# Nanobody design against S-adenosylmethionine decarboxylase proenzyme

A tyrosine on a helix was the only aromatic residue in this site on the S-adenosylmethionine decarboxylase proenzyme from Alteromonadaceae. The rest of the site mixed aliphatic, polar and charged side chains, mostly on helices and strands. All structures and binding effects described here came from computation, not experiment.

Target sequence: MRLVSQQASVKGKHLLINLYEAKHLTSCTYIEEQLERVVRLCGATLLDINIHSFGENQGVTGVAMLAESHISIHTWPENGFAAIDVFMCGDCDPENAVAPLEAAFEAKRIEVTCIHRGTVGNSEKALK

Starting nanobody: QVQLAESGGGLVQPGGSLRLSCSASGGIDNLQAMGWYRQAPGKQRELVASIVLTSSGYTNYADSVKGRFTISRDNVEKRVYLEMNNLKPEDTAVYYCNALQGIDEYWGQGTQVTVSS

Predicted structure:
């Protein structure tokens, strides 16, 4: 929940998303498609995206550069684990990324931590 | 394959309350998230609320409904609910149940909510 006015809360929200027992962690094309989908769902603007594979059936690392900040991902298919961070400022809704990412990678367990960046005024209210 | 059925829409005065229900049937094993979208005439469909079906139960709400709407799930009945309180004319829309199974999205037929004095 935002504070009474939008200028009083935070500059950006940074979600740290851990996906456990996840699948589809080795395909650059699939991962790129899911990050592009999530950018749209969050109301962000994609500037550039780069996904790098460490080899056949190996992990992937990638960054979607946004006008509003970024989304990054790093995968460990050998552990069924993906680390994703979604950082967005402005009028974006980064929390919209959570359900689609959990679903797209078929994760059985997910952890989400929200960190507020650039908090001004009352920080106790920024975490709601 | 997955079929969603909404209920609970209707006409209500501003400040009133409604409870929407959505039941899922068919191949519902491995559904990973469910939620509610709405679409007003001439506008784009927008997310209202979502809930992941894993043990975390992570919920997400549009800013416009935070504090007024609550999404919940009933795993025994295979249902999700949207409790809508303090309804405003701006909440008038067709509300659609949505479900995610991997990259597949499933949609209900929609239920009309009209908030008018």
């Amino acid at each position: 929940m935002r504070l009474v006015s939008q200028q009083a809360s935070v500059k950006g929200k940074h979600l740290l998303i851990n996906l456990y027992e996840a699948k589809h962690l080795t395909s650059c094309t699939y991962i790129e498609e899911q990050l592009e989908r999530v950018v749209r769902l969050c109301g962000a603007t994609l500037l550039d995206i780069n996904i790098h594979s460490f080899g056949e059936n190996q992990g992937v690392t990638g960054v979607a550069m946004l006008a509003e900040s970024h989304i990054s991902i790093h995968t460990w298919p050998e552990n069924g684990f993906a680390a994703i961070d979604v950082f967005m400022c402005g009028d974006c809704d980064p929390e919209n990324a959570v359900a689609p990412l959990e679903a797209a990678f078929e994760a059985k367990r997910i952890e989400v931590t929200c960190i507020h960046r650039g908090t001004v005024g009352n920080s106790e209210k920024a975490l709601k | 394959q997955v079929q969603l059925a909404e209920s609970g829409g209707g006409l209500v005065q501003p400040g009133g309350s409604l409870r929407l229900s959505c039941s899922a049937s068919g191949g519902i094993d491995n559904l990973q998230a469910m939620g509610w979208y709405r679409q007003a005439p001439g506008k784009q469909r927008e997310l209202v609320a979502s809930i992941v079906l894993t043990s975390s139960g992570y919920t997400n709400y549009a800013d416009s409904v935070k504090g007024r709407f609550t999404i919940s799930r009933d795993n025994v009945e295979k249902r999700v609910y949207l409790e809508m309180n303090n309804l405003k004319p701006e909440d008038t829309a067709v509300y659609y149940c949505n479900a995610l199974q991997g990259i597949d999205e499933y949609w209900g037929q929609g239920t009309q909510v009209t908030v008018s004095s």

Residues are numbered sequentially along each chain, not by an antibody scheme. Each variant was made from the template, the best design up to that point.

1. When glutamate in place of Tyr58 and histidine in place of Gly102 were introduced into the starting nanobody, predicted binding was greatly weakened. Tyr58, in CDR2, had rested on the target's Val98 and Val112, while Gly102, in CDR3, had grazed its Ala103 and Ala104. The variant could not be placed reliably. A carboxylate probably suited the two valines poorly, but either replacement could have been responsible.

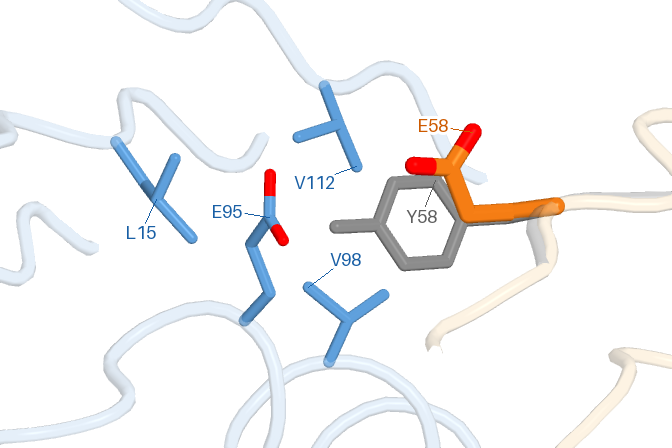
Glutamate in place of Tyr58, overlaid on the template's pose, with the old side chain gray, the new one orange and target residues Glu95, Val98 and Val112 blue. In every panel, a dashed line is a polar contact in that particular model; the text goes by what most predictions agree on, which may be fewer bonds.

2. After isoleucine was put in place of Thr54 and glycine in place of Tyr58, the binder was predicted to bind far more loosely. Thr54, in CDR2, had lain against the target's Glu102 and Lys108. No dependable complex emerged. Isoleucine offered those charged residues no polar group, and glycine left no ring to cover the valines, so both were plausible causes.

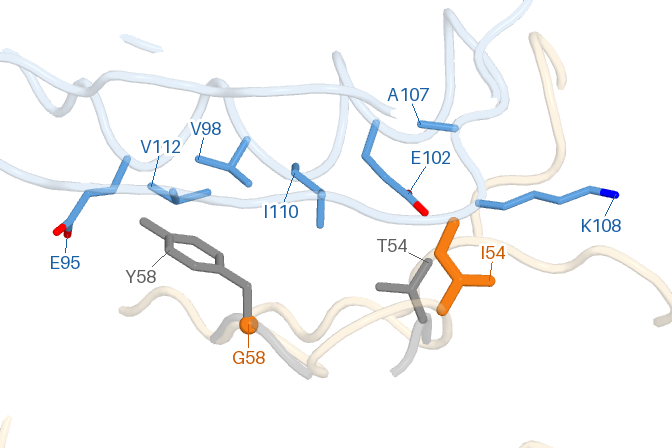
Isoleucine in place of Thr54 and glycine in place of Tyr58, overlaid near target Val98, Glu102, Lys108 and Val112.

3. With leucine in place of Ile103, the modelled association deteriorated sharply. This CDR3 isoleucine had contacted the target's Tyr30 and Ala104, and the variant's position on the target was uncertain. Leucine has the same size and similar hydrophobicity, so shape or loop conformation may have mattered, though the contacts did not explain so large a loss.

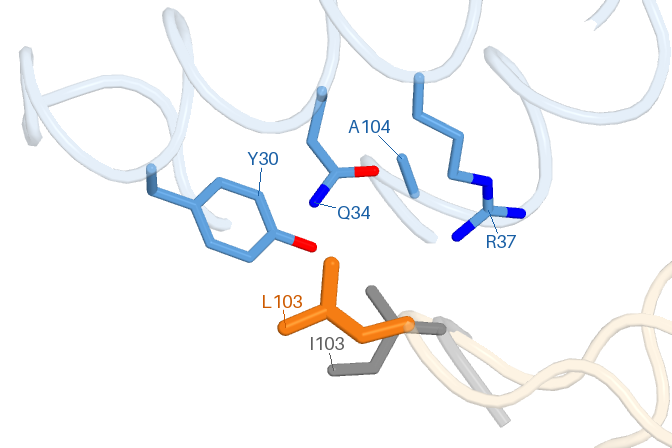
Leucine in place of Ile103, with target Tyr30, Gln34, Arg37 and Ala104.

4. When glutamate was introduced in place of Gln32, computed binding was much weaker. The CDR1 glutamine had sat against the target's Glu102, Ala103 and Glu106, whereas the variant found no convincing fit. Turning a neutral amide into an acid beside two target glutamates probably caused repulsion.

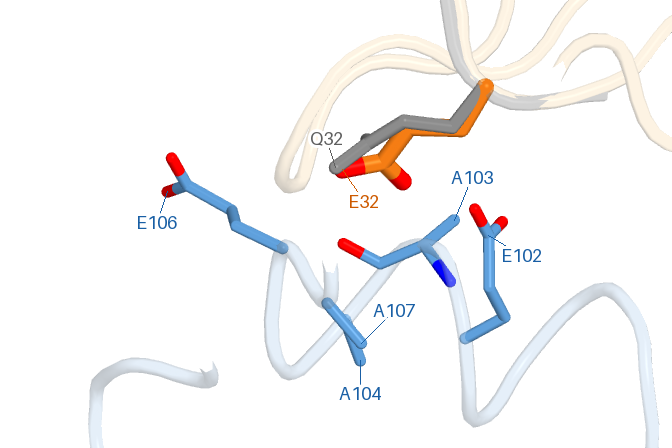
Glutamate in place of Gln32, overlaid near target Glu102, Ala103 and Glu106.

5. After lysine went in place of Ser56 and phenylalanine in place of Gly102, the binder was expected to bind far more loosely. Ser56, in CDR2, had touched the target's Ile110, and Gly102 had lain close to two target alanines. The new contacts could not be established. Both replacements added bulk where there may have been little room, and their effects were not separated.

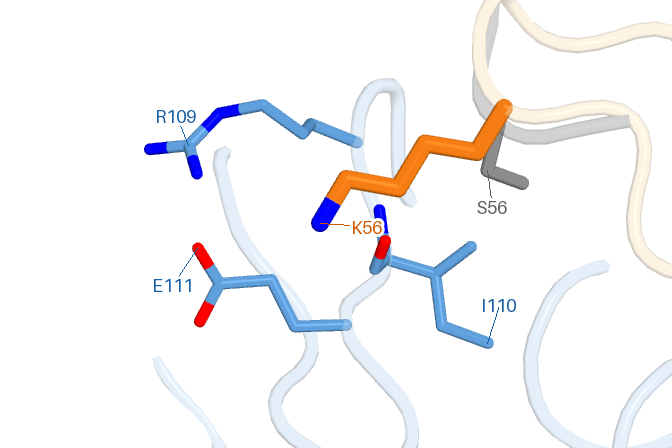
Lysine in place of Ser56, overlaid near target Arg109, Ile110 and Glu111.

6. With aspartate in place of Ile103, the predicted association fell away steeply. No trustworthy arrangement succeeded the isoleucine's contacts with the target's Tyr30 and Ala104. A short, charged side chain is costly to remove from water and was probably a poor partner for an aromatic ring and a methyl group.

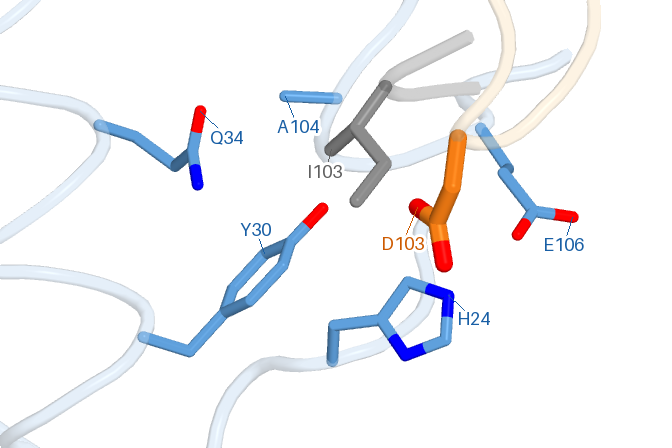
Aspartate in place of Ile103, overlaid near target Tyr30, Gln34 and Ala104.

7. When threonine was introduced in place of Glu105, modelled binding was severely weakened. The CDR3 glutamate had formed a salt bridge with the target's Arg37, and the variant did not settle into a credible complex. Threonine is shorter and uncharged, so loss of that pairing was the likeliest explanation.

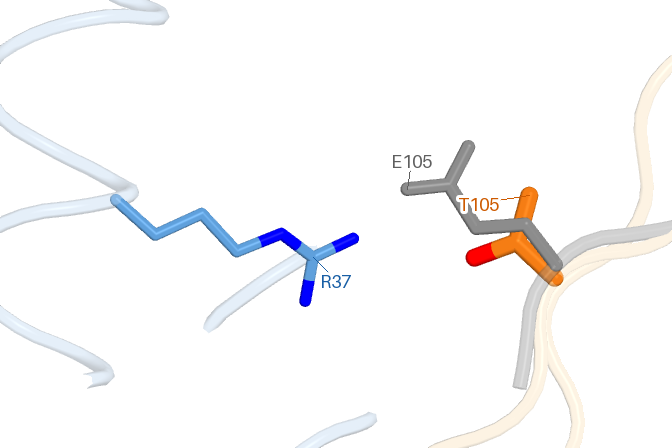
Threonine in place of Glu105, overlaid near target Arg37.

8. After asparagine was put in place of Gln32 and glutamate in place of Ser55, the binder was predicted to bind more tightly. Asn32 kept contact with the target's Glu102 and Ala103, gave up Glu106 and gained a hydrogen bond to Glu102. In CDR2, Ser55 had lacked a consistent partner, whereas Glu55 brushed the target's Lys108 and Arg109. A better-placed amide, favorable charge or both may have helped. This variant became the template.

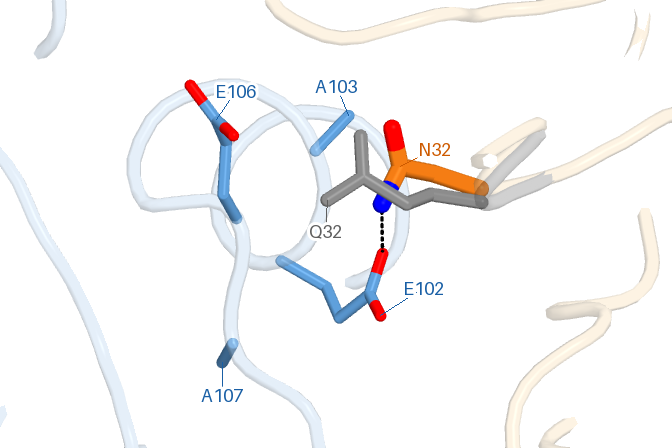
Asparagine in place of Gln32, with target Glu102, Ala103 and Glu106.

9. With proline in place of Ile103, the computed association seemed to hold. Proline kept contact with the target's Tyr30 but not Ala104, and the binder's Asn32 lost both its hydrogen bond and its packing with target Glu102. A compact nonpolar ring that stiffened CDR3 may have offset those losses, which the more flexible leucine could not have done in the same way. The template kept isoleucine.

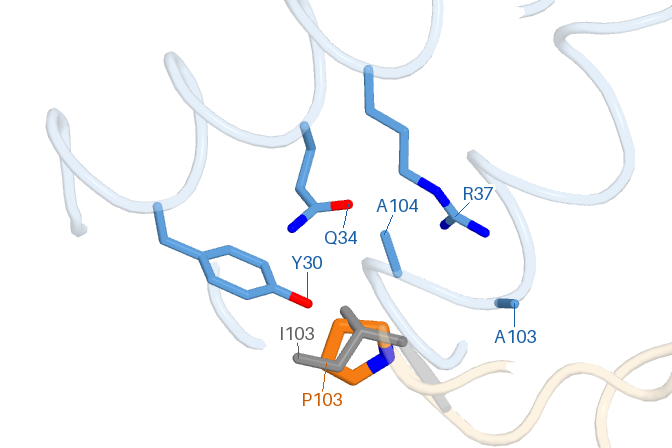
Proline in place of Ile103, with target Tyr30, Ala103 and Ala104.

10. When tryptophan was introduced in place of Thr54, predicted binding was weakened. In this template, Thr54 had hydrogen-bonded to the target's Glu102. Tryptophan leaned on target Glu102 and Lys108 without making that bond, and the bond from the binder's Asn32 disappeared too. The added surface apparently did not compensate for depriving the carboxylate of both partners.

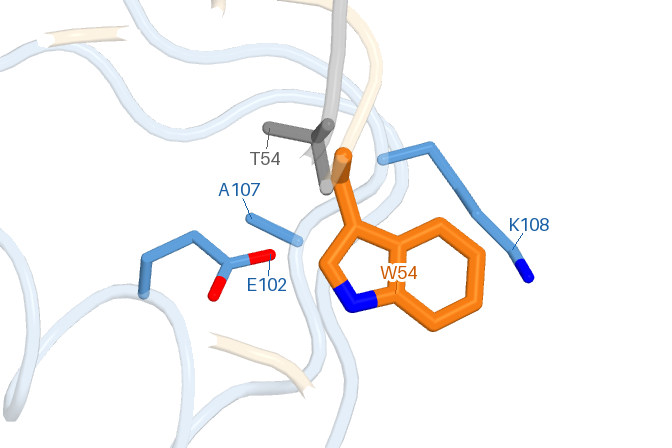
Tryptophan in place of Thr54, with target Glu102, Ala107 and Lys108.

11. After asparagine went in place of Glu55 and phenylalanine in place of Tyr58, the binder was expected to bind much more loosely. Asn55 pressed against the target's Arg109, which glutamate had only skimmed. Phe58 retained both target valines and added Glu95, while the binder's Val52 lost contact with target Ile110. These modest changes did not account for the size of the drop. The missing charge, the missing hydroxyl or both could have mattered.

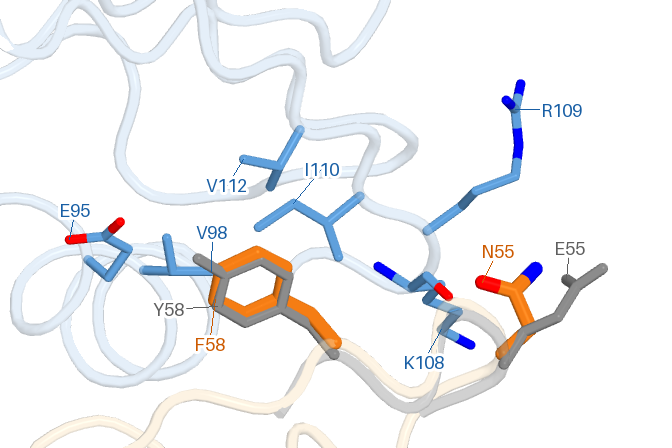
Asparagine in place of Glu55 and phenylalanine in place of Tyr58, with target Glu95, Val98, Arg109 and Val112.

12. With glycine in place of Ser56, the modelled association improved. Contact between this position and the target's Ile110 became marginal, and the binder's Val52 lost its own contact with that residue. However, neighboring Glu55 gained backbone-to-backbone hydrogen bonds with target Lys108 and Ile110, and the binder's Thr54 gained packing against target Glu102. Glycine's small size and conformational freedom probably let CDR2 lie along the target strand. The replacement joined Asn32 and Glu55 in the template.

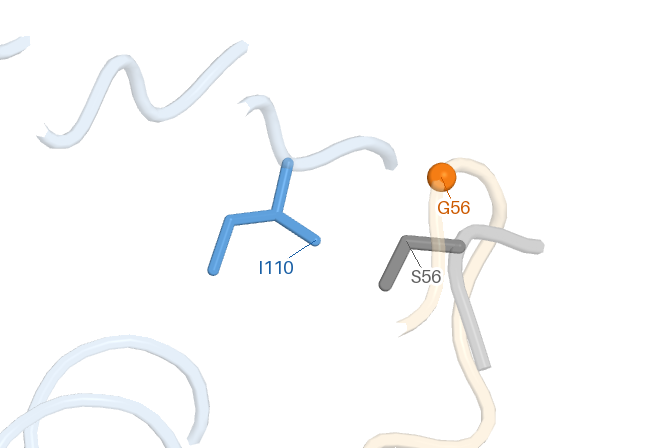
Glycine in place of Ser56, with target Ile110.

13. When asparagine was introduced in place of Tyr58, computed binding was greatly weakened. The tyrosine had by then hydrogen-bonded to the target's Glu95 while lying across Glu95, Val98 and Val112. Without it, the binder had no well-defined placement. This single replacement suggested that a small polar group could not stand in for a ring covering the valines, consistent with the earlier glutamate and glycine variants.

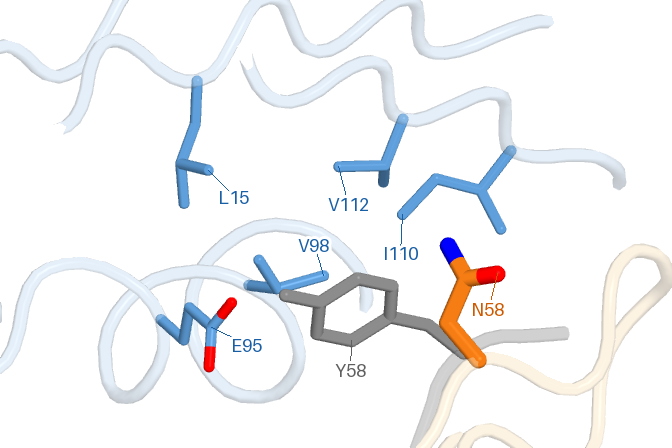
Asparagine in place of Tyr58, overlaid near target Glu95, Val98 and Val112.

14. After proline was put in place of Gly56, the binder was predicted to bind more loosely. Proline made fuller contact with the target's Ile110. However, the binder's Glu55 lost its backbone bond to target Lys108 and its contact with Arg109, and the binder's Thr54 no longer packed against target Glu102. Proline's constrained backbone probably disturbed the pairing of loop and strand.

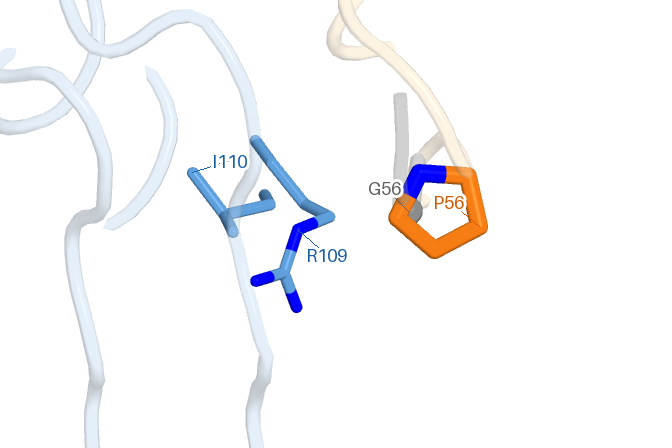
Proline in place of Gly56, with target Arg109 and Ile110.

15. With leucine in place of Asn32 and tyrosine in place of Ser50, the predicted association deteriorated badly. Asn32 had hydrogen-bonded to the target's Glu102, and Ser50, in CDR2, had just reached its Ala99. The variant yielded no reliable binding geometry. Leucine could not supply that hydrogen bond, and tyrosine may have crowded the target helix, but neither was tested alone.

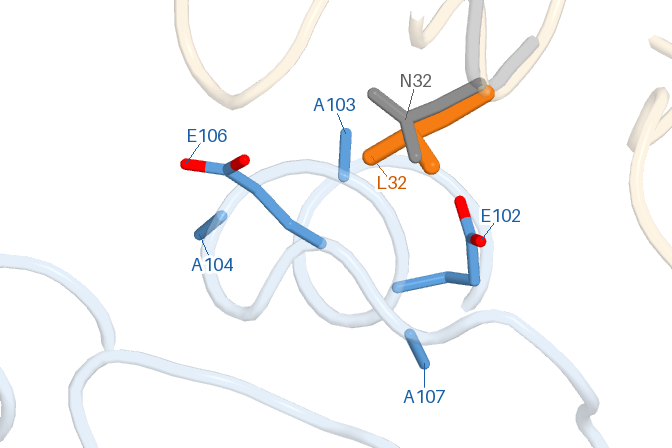
Leucine in place of Asn32, overlaid near target Glu102, Ala103 and Glu106.

16. When tyrosine was introduced in place of Gly56, modelled binding was far weaker. Glycine had lightly touched the target's Ile110, whereas tyrosine found no lasting partner and the binder shifted. Its Thr54 lost the hydrogen bond to target Glu102, and its Glu55 lost the backbone bond to target Lys108 and contact with Arg109. The large ring probably could not be accommodated with CDR2 held against the strand.

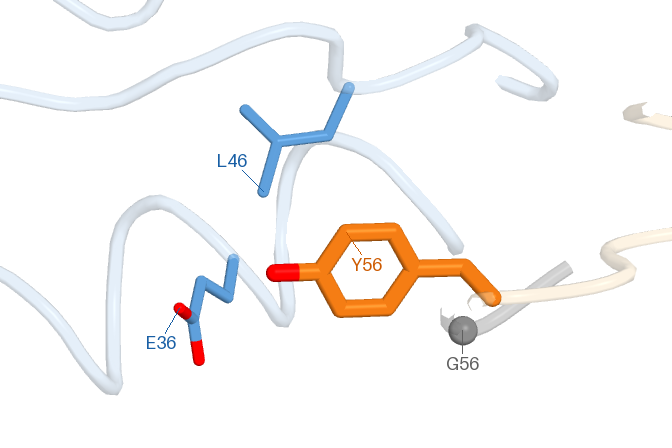
Tyrosine in place of Gly56, with the template laid onto the variant's pose and target Glu36 and Leu46 shown.

The best design was variant 12, carrying asparagine in place of Gln32, glutamate in place of Ser55 and glycine in place of Ser56. Its predicted binding was far better than that of the starting nanobody, and its interface was modelled with confidence.

Final sequence: QVQLAESGGGLVQPGGSLRLSCSASGGIDNLNAMGWYRQAPGKQRELVASIVLTEGGYTNYADSVKGRFTISRDNVEKRVYLEMNNLKPEDTAVYYCNALQGIDEYWGQGTQVTVSS

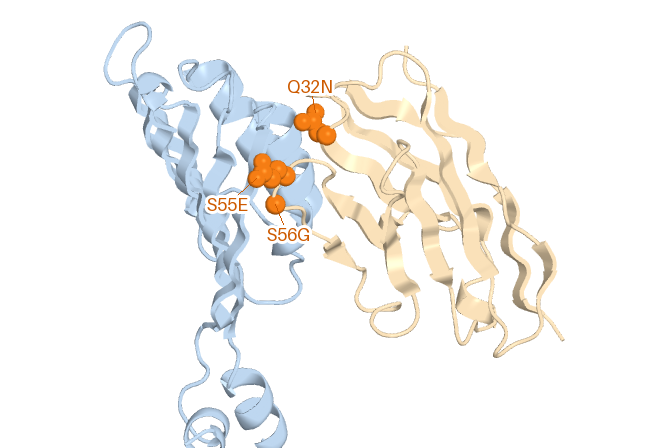
The final complex, with the target pale blue, the binder pale orange and the side chains that differ from the start as orange spheres.

The predictions favored a binder with short hydrogen-bond donors, Asn32 and Thr54, at the target's Glu102, and with Gly56 apparently allowing the backbone of Glu55 to pair with target Lys108 and Ile110. They also favored the binder's Tyr58 over target Glu95, Val98 and Val112, and isoleucine or proline at binder position 103 against target Tyr30. The binder's Glu105 appeared worth retaining, although its salt bridge was not among the final contacts. Its Val52 and Leu100 covered the target helix around Ala99, and its Asn60 hydrogen-bonded to target Asn96, but none of these was varied. On the binder, the predictions argued against an acid at position 32 or 103, leucine at 103, tryptophan at 54, a rigid or bulky residue at 56, and removing the ring at 58.